The target is a Toprim domain-containing protein from Alphaproteobacteria.

Target sequence: MAKPIHGTLAENYLRSRGINCPLGESLRFHPSCWHPSGQKLPAMVALVEGAERLAIHRTYLRADGMGKAKTEPAKAMLGSVAGGAVRLSDGSDKLIVCEGIETGLSLLSGLVRGSVSVWAALSTSGMKALTLPANPALLTVATDGDEAGQQAGHALATRATALGWKVSLLPAPDGRDWNDILMMKGAAA

Starting minibinder: MSLKDKIAIALDEVYPKLKEARKIYKHRLKMNGLTGGGYYSDREIRYAKSQVDLWENDTSLKKMYQ

Modelled complex:
Amino acid sequence: MAKPIHGTLAENYLRSRGINCPLGESLRFHPSCWHPSGQKLPAMVALVEGAERLAIHRTYLRADGMGKAKTEPAKAMLGSVAGGAVRLSDGSDKLIVCEGIETGLSLLSGLVRGSVSVWAALSTSGMKALTLPANPALLTVATDGDEAGQQAGHALATRATALGWKVSLLPAPDGRDWNDILMMKGAAA
Amino acid sequence: MSLKDKIAIALDEVYPKLKEARKIYKHRLKMNGLTGGGYYSDREIRYAKSQVDLWENDTSLKKMYQ
Repeated sequence: MAKPIHGTLAENYLRSRGINCPLGESLRFHPSCWHPSGQKLPAMVALVEGAERLAIHRTYLRADGMGKAKTEPAKAMLGSVAGGAVRLSDGSDKLIVCEGIETGLSLLSGLVRGSVSVWAALSTSGMKALTLPANPALLTVATDGDEAGQQAGHALATRATALGWKVSLLPAPDGRDWNDILMMKGAAA
Repeated sequence: MSLKDKIAIALDEVYPKLKEARKIYKHRLKMNGLTGGGYYSDREIRYAKSQVDLWENDTSLKKMYQ
């Protein structure tokens, strides 16, 4: 039986990053997950939705829970993720798309308000190829402060506008990601 | 296609790979045992074991959402 993420090393890792939002059933923990280097590492596991076939994302963790594993790659996919995303929340007001799972969880940890759906597209190519809901509405494209991510976010925004979405951009400040912003906000409180 | 259907298809694809990996690993161990070692190198034994580990983990991940 798949285990919920609460009480696991993965939850501890996320909480240590200031992430305090509810963690959905898409996020789980594997204590000894095979890594392409041949070693086994603890991993946060995420279900990818919207792809045609089963797809699962893994983030490898340090055994002490103090960060991502210092391995190459630090993240890996199982299956084809094309068009899909990890759906971190389900809300009625608007859709927010970001690249990283931690970015999306950071936004949900008090940086955005309202009933929002937050989707992590997992890579710059994932952002560009994301299958949007059929009925256009409000879309916010949240980007971290690197050029490749900003370019991918712009490409998604342009495509979404052409499809009838009302699009806004939410770029992180220069040199920072949204988890940095979350952590700074928590420290100042 | 439902998540249940996607999981079933994914498991149908990986179970034969796991079965084959286990067969190869057992074979390599057997041949070394029969010959007093060295029929397969240590590297060849380790590689076969790593393939078993890979497919066992792949199966485990797919079952997480069953």

All the structures and binding effects described here are computed predictions, not measurements.

The first mutant is N57E/L61M, and it is predicted to bind far less strongly than the starting design, our baseline. In the binder's second helix, N57 rests against target C33 and W34 and hydrogen-bonds to the W34 backbone, while L61 nestles among target H30, C33, V45, R58 and L78. The mutant has no reliable bound structure, and either mutation could be responsible.

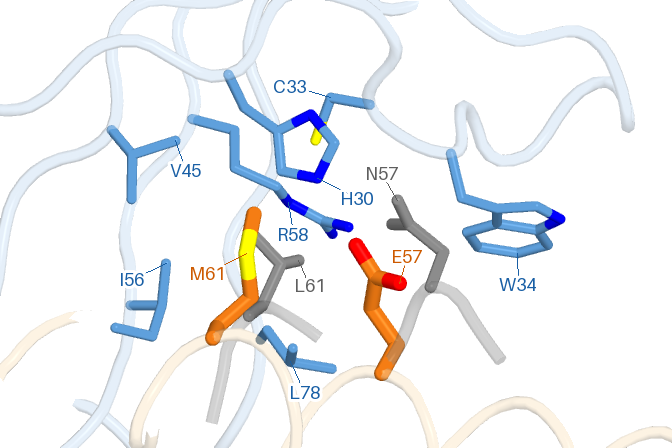
N57E/L61M near target H30, C33, W34 and L78, with old side chains in gray, new ones in orange and target residues in blue. Dashes in these pictures mark polar contacts in a single prediction; the text counts only contacts that most of the models share.

Checked computationally, L61V looks like a major downgrade. Again, the binder cannot be placed with confidence. Valine is still hydrophobic, but it is shorter and branches right next to the backbone, so it probably fills leucine's space poorly.

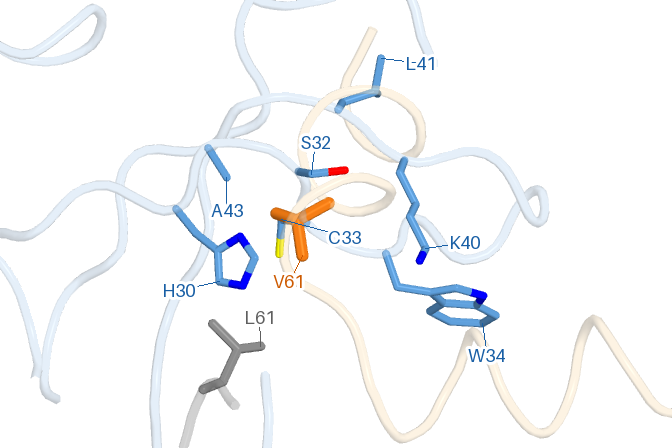
L61V laid onto the earlier design's pose, with target H30, S32, C33 and W34.

Carrying K6L/M64L, the binder is expected to bind much worse than the baseline. K6, in the first helix, hydrogen-bonds to the backbone of target A51 and lies along target E52, R53 and L54. Binder M64 touches target H30 and V45, and its backbone hydrogen-bonds to target R28. Branched leucine may be a poor substitute for these long, flexible side chains, but there is no dependable model to show what changes.

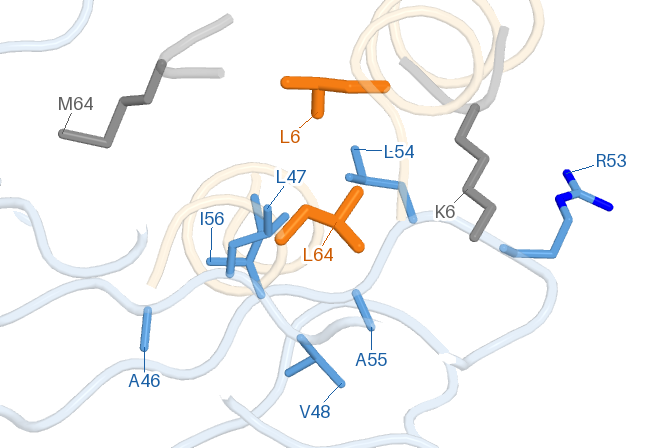
K6L/M64L overlaid on the earlier design's pose, with target L47, R53, L54 and I56.

Next comes K62T, a predicted improvement on the baseline. Lysine leans on target L54 and L78, whereas threonine reaches only the first. Binder D53 also loses its packing and salt bridge with target K40, and binder N57 loses touch with target C33. These losses don't explain the gain, though removing a charge beside two leucines may help. K62T joins the baseline.

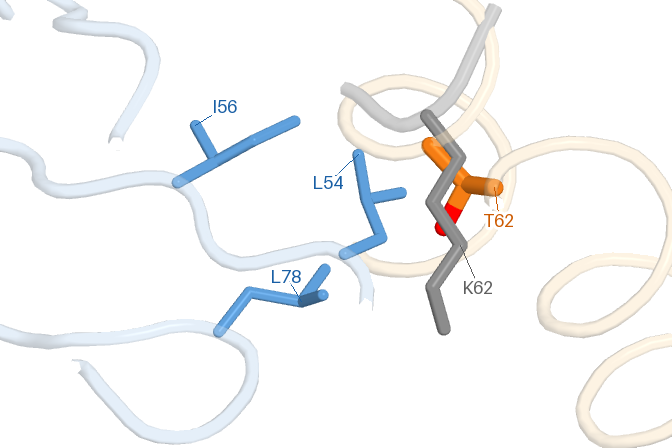
K62T beside target L54, I56 and L78.

Swapped into this baseline, E13D/Y65I severely impairs predicted binding. Binder E13 forms a salt bridge with target R53. Binder Y65 lies against target S26, R28, V45, L47 and I56, and hydrogen-bonds to the backbones of S26 and L47. No convincing complex emerges for the mutant. Aspartate has less reach and isoleucine lacks tyrosine's ring and hydroxyl, so both could contribute.

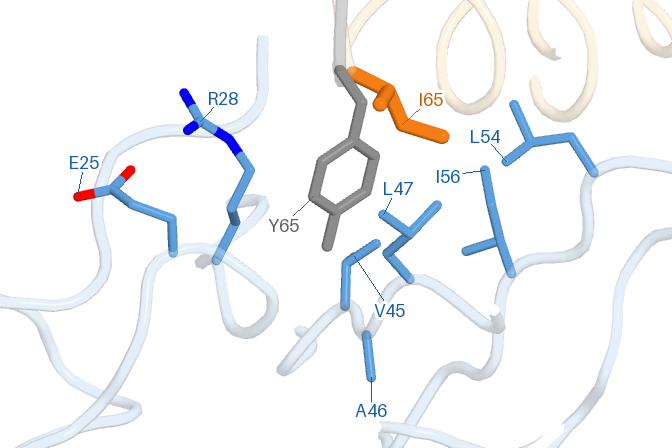
Y65I among target R28, V45, L47 and I56.

With Y65E, modelled binding comes out far weaker than the baseline's, and the binder's position is uncertain. This time the tyrosine is changed alone. Glutamate brings a charge where the ring covered target V45, L47 and I56, likely a poor trade even with target R28 nearby.

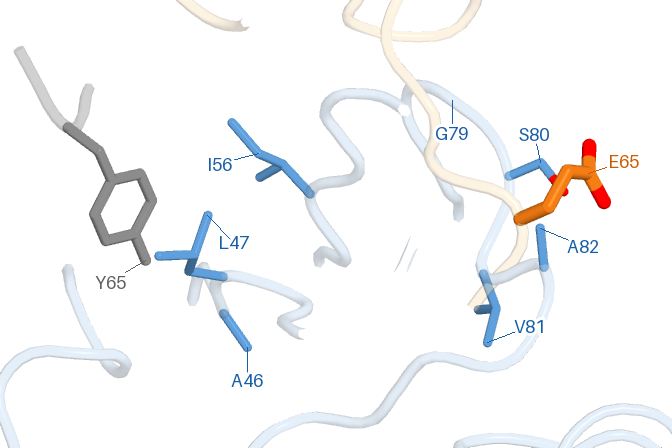
Y65E superimposed on the earlier design's pose, with target A46, L47 and I56.

When S60N is assessed, it is predicted to bind about as strongly as the baseline. Serine hydrogen-bonds to target H30, while asparagine finds no lasting partner. That bond seems to add little, perhaps because water can stand in for it. The baseline keeps S60.

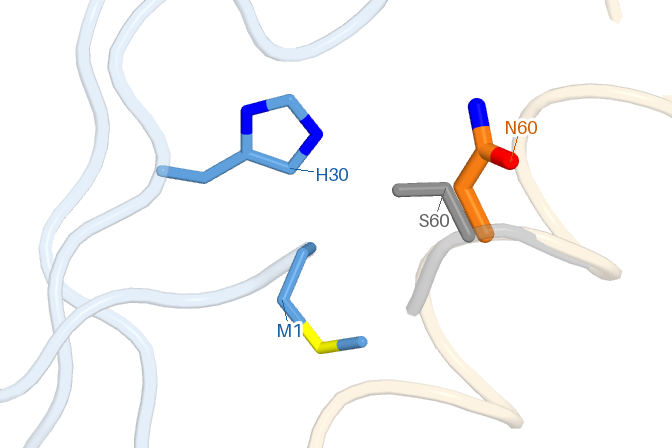
S60N with target M1 and H30.

In silico, L54R/T62I looks like an upgrade. At binder position 54, arginine sits against target W34 just as leucine did. At 62, isoleucine keeps the contact with target L54 and adds target L78. Elsewhere, binder N57 regains target C33, and binder L61 picks up target V45. A nonpolar side chain between two leucines makes chemical sense, but arginine also pairs well with tryptophan rings, so neither can claim the credit alone. Both mutations carry forward.

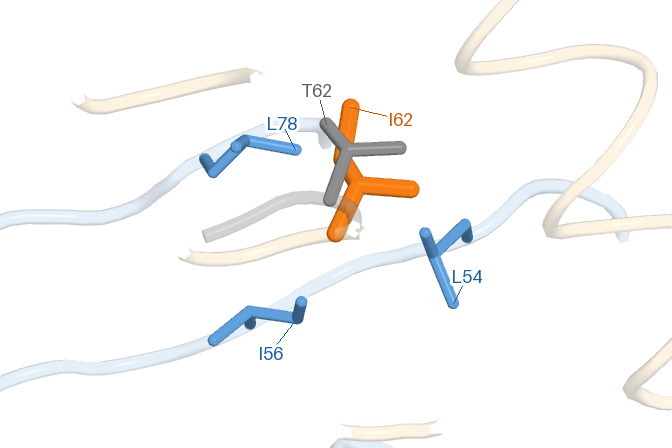
T62I next to target L54, I56 and L78.

Carrying L61V, this updated binder is predicted to bind worse than the baseline. Valine keeps target L78 and finds I56, but gives up C33, V45 and R58, which supports the idea that it is too short. A new hydrogen bond from binder N57 to the backbone of target S32 and a salt bridge from binder D58 to target R58 apparently don't make up the difference.

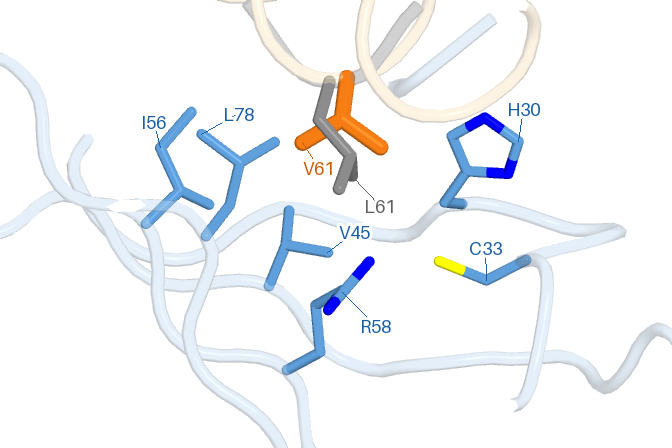
L61V amid target C33, V45, I56, R58 and L78.

For K6G/D58W, the computed result is a large regression from the baseline. Glycine loses lysine's hydrogen bond to target A51 and its contact with target R53, and only grazes target L54. It also tends to destabilize helices. Tryptophan, for all its bulk, touches just target L78, as aspartate did. The lost contacts point toward K6G, although the pairing leaves that unproven.

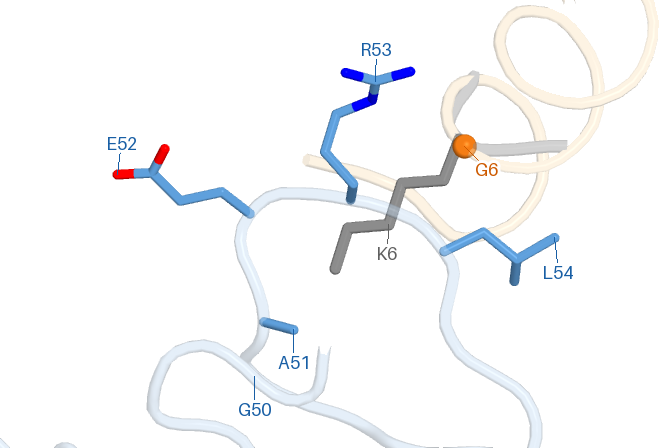
K6G alongside target A51, R53 and L54.

Introduced into the baseline, L61A sharply reduces predicted binding. In place of leucine's contacts with target C33, V45, R58 and L78, alanine merely brushes I56 and L78. Binder Y65 also loses target V45. A lone methyl group probably leaves much of this pocket empty.

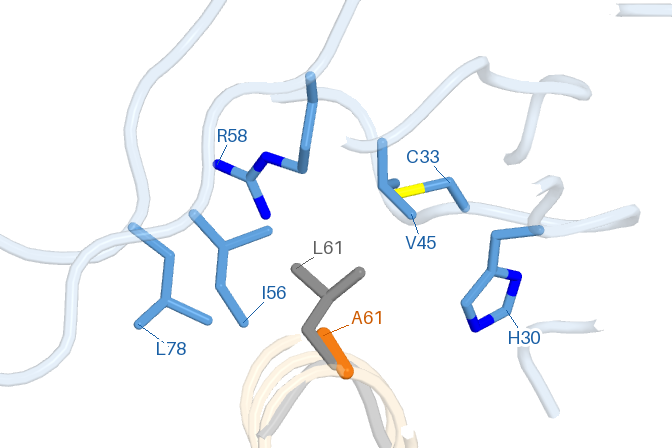
L61A with target C33, V45, I56, R58 and L78.

With E13D/L61I, computed binding comes out weaker than for the baseline. The shorter aspartate no longer holds the salt bridge to target R53. Isoleucine matches leucine in size yet, like valine, touches only target I56 and L78. Shape may therefore matter as well as volume, though the costs of the two mutations can't be separated.

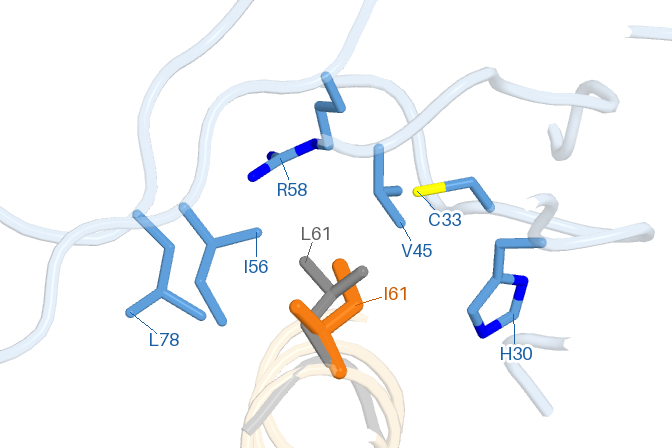
L61I among target C33, V45, I56, R58 and L78.

Evaluated against the target, A10I/N57F is predicted to bind far less strongly than the baseline. Isoleucine keeps alanine's contact with target L54. Phenylalanine spreads across target H30, C33, W34 and R58, but drops the hydrogen bond to the W34 backbone. Meanwhile, binder L61 trades target C33 and R58 for I56, and binder S60 loses its bond to target H30. The ring may be crowding its neighbors, though A10I could also be costly.

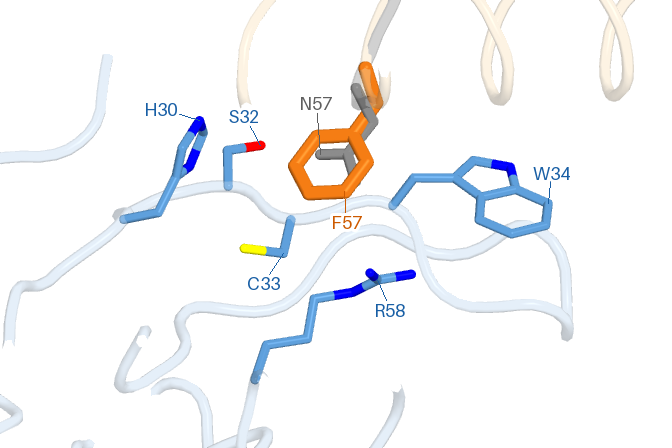
N57F near target H30, C33, W34 and R58.

Checked by computation, L3F looks like a wash. Leucine in the first helix touches target L47, and phenylalanine touches target L54 as well. There seems to be room for a ring here but no reward for it, so L3 stays.

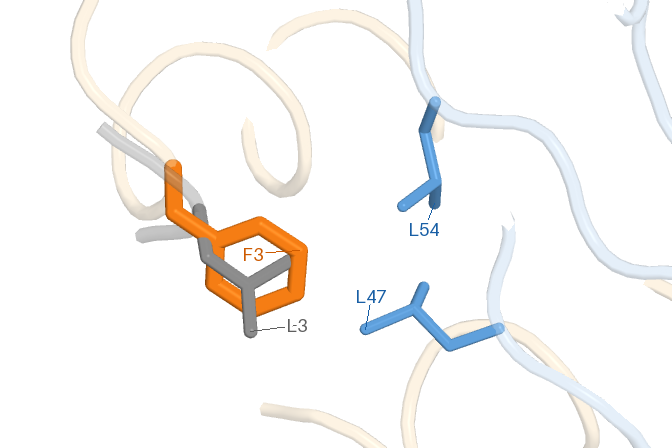
L3F beside target L47 and L54.

A binder carrying M64E is expected to bind worse than the baseline. Glutamate forms a salt bridge with target R28, keeps touching target A2 and adds M1. However, methionine's packing against target H30 and V45 disappears, along with its backbone hydrogen bond to R28. Binder N57 and L61 both lose target C33, too. The new charge pair appears to be worth less than the fit it replaces.

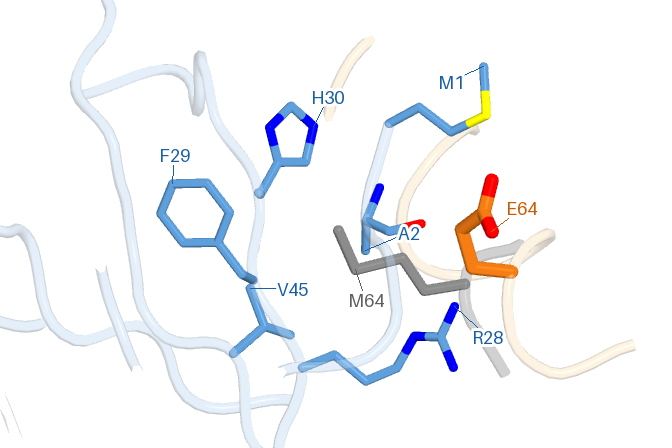
M64E with target M1, A2, R28, H30 and V45.

On to A10V/L61H: a steep predicted drop from the baseline. Valine, like alanine, contacts target L54. Histidine hydrogen-bonds to target H30 and R58 and still touches C33, but it abandons V45 and L78. Polar bonds probably can't replace leucine's hydrophobic packing, although A10V may share the blame.

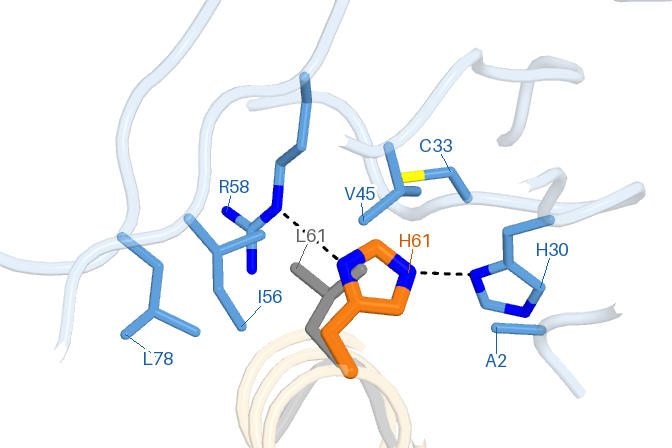
L61H amid target H30, C33, V45, R58 and L78.

Swapped into the baseline, N57T boosts predicted binding. Threonine preserves asparagine's contacts with target C33 and W34, including the hydrogen bond to the W34 backbone. Binder D53 recovers its salt bridge with target K40, although binder K49 now brings a like charge near that lysine, and binder L61 exchanges target C33 for H30. The contacts offer no clear explanation, but compact threonine may simply fit more comfortably. N57T is kept.

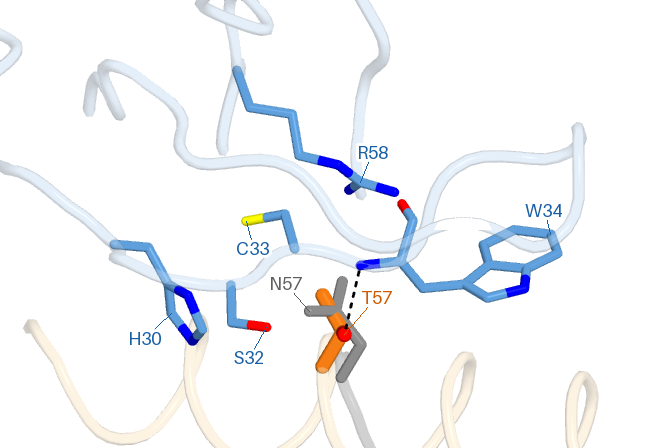
N57T near target H30, S32, C33 and W34.

The best design of the series thus differs from the start by L54R/N57T/K62I. It is predicted to bind far better than the starting binder, with a confidently modelled interface.

Final sequence: MSLKDKIAIALDEVYPKLKEARKIYKHRLKMNGLTGGGYYSDREIRYAKSQVDRWETDTSLIKMYQ

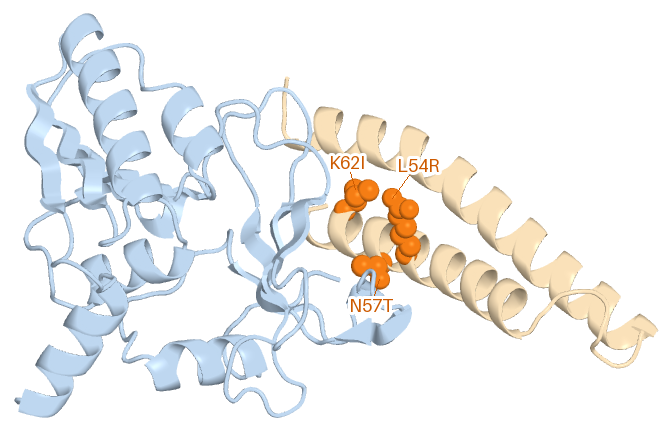
The whole final complex, with the target in pale blue, the binder in pale orange and the side chains that differ from the start as orange spheres.

So what does this target want from a binder? Above all, the predictions favor two anchors on the second helix. Position 61 prefers leucine, which in the final design meets target H30, V45, I56, R58 and L78. Valine and alanine fare worse on their own, as do the double mutants containing methionine, isoleucine or histidine. Position 65 favors tyrosine, which covers target V45, L47 and I56 while hydrogen-bonding to the target's backbone.

Around those anchors, the predictions favor threonine at 57, bonded to the backbone of target W34, and methionine over glutamate at 64. Position 62 does better uncharged, and best as isoleucine against target L54 and L78, a mutation seen only together with binder R54. On the first helix, the best design keeps L3, I7 and A10 against the target's leucines, K6 bonded to target A51, and E13 paired with target R53. The evidence for K6, A10 and E13 comes only from double mutants, and I7 is untested. Positions 3 and 60 each tolerate the one substitution tried.

The changes to avoid, by these predictions, are shrinking binder L61, putting a negative charge at 64 or 65, and possibly adding a bulky ring at 57. A new salt bridge or hydrogen bond is not expected to pay off here if it costs the central hydrophobic packing.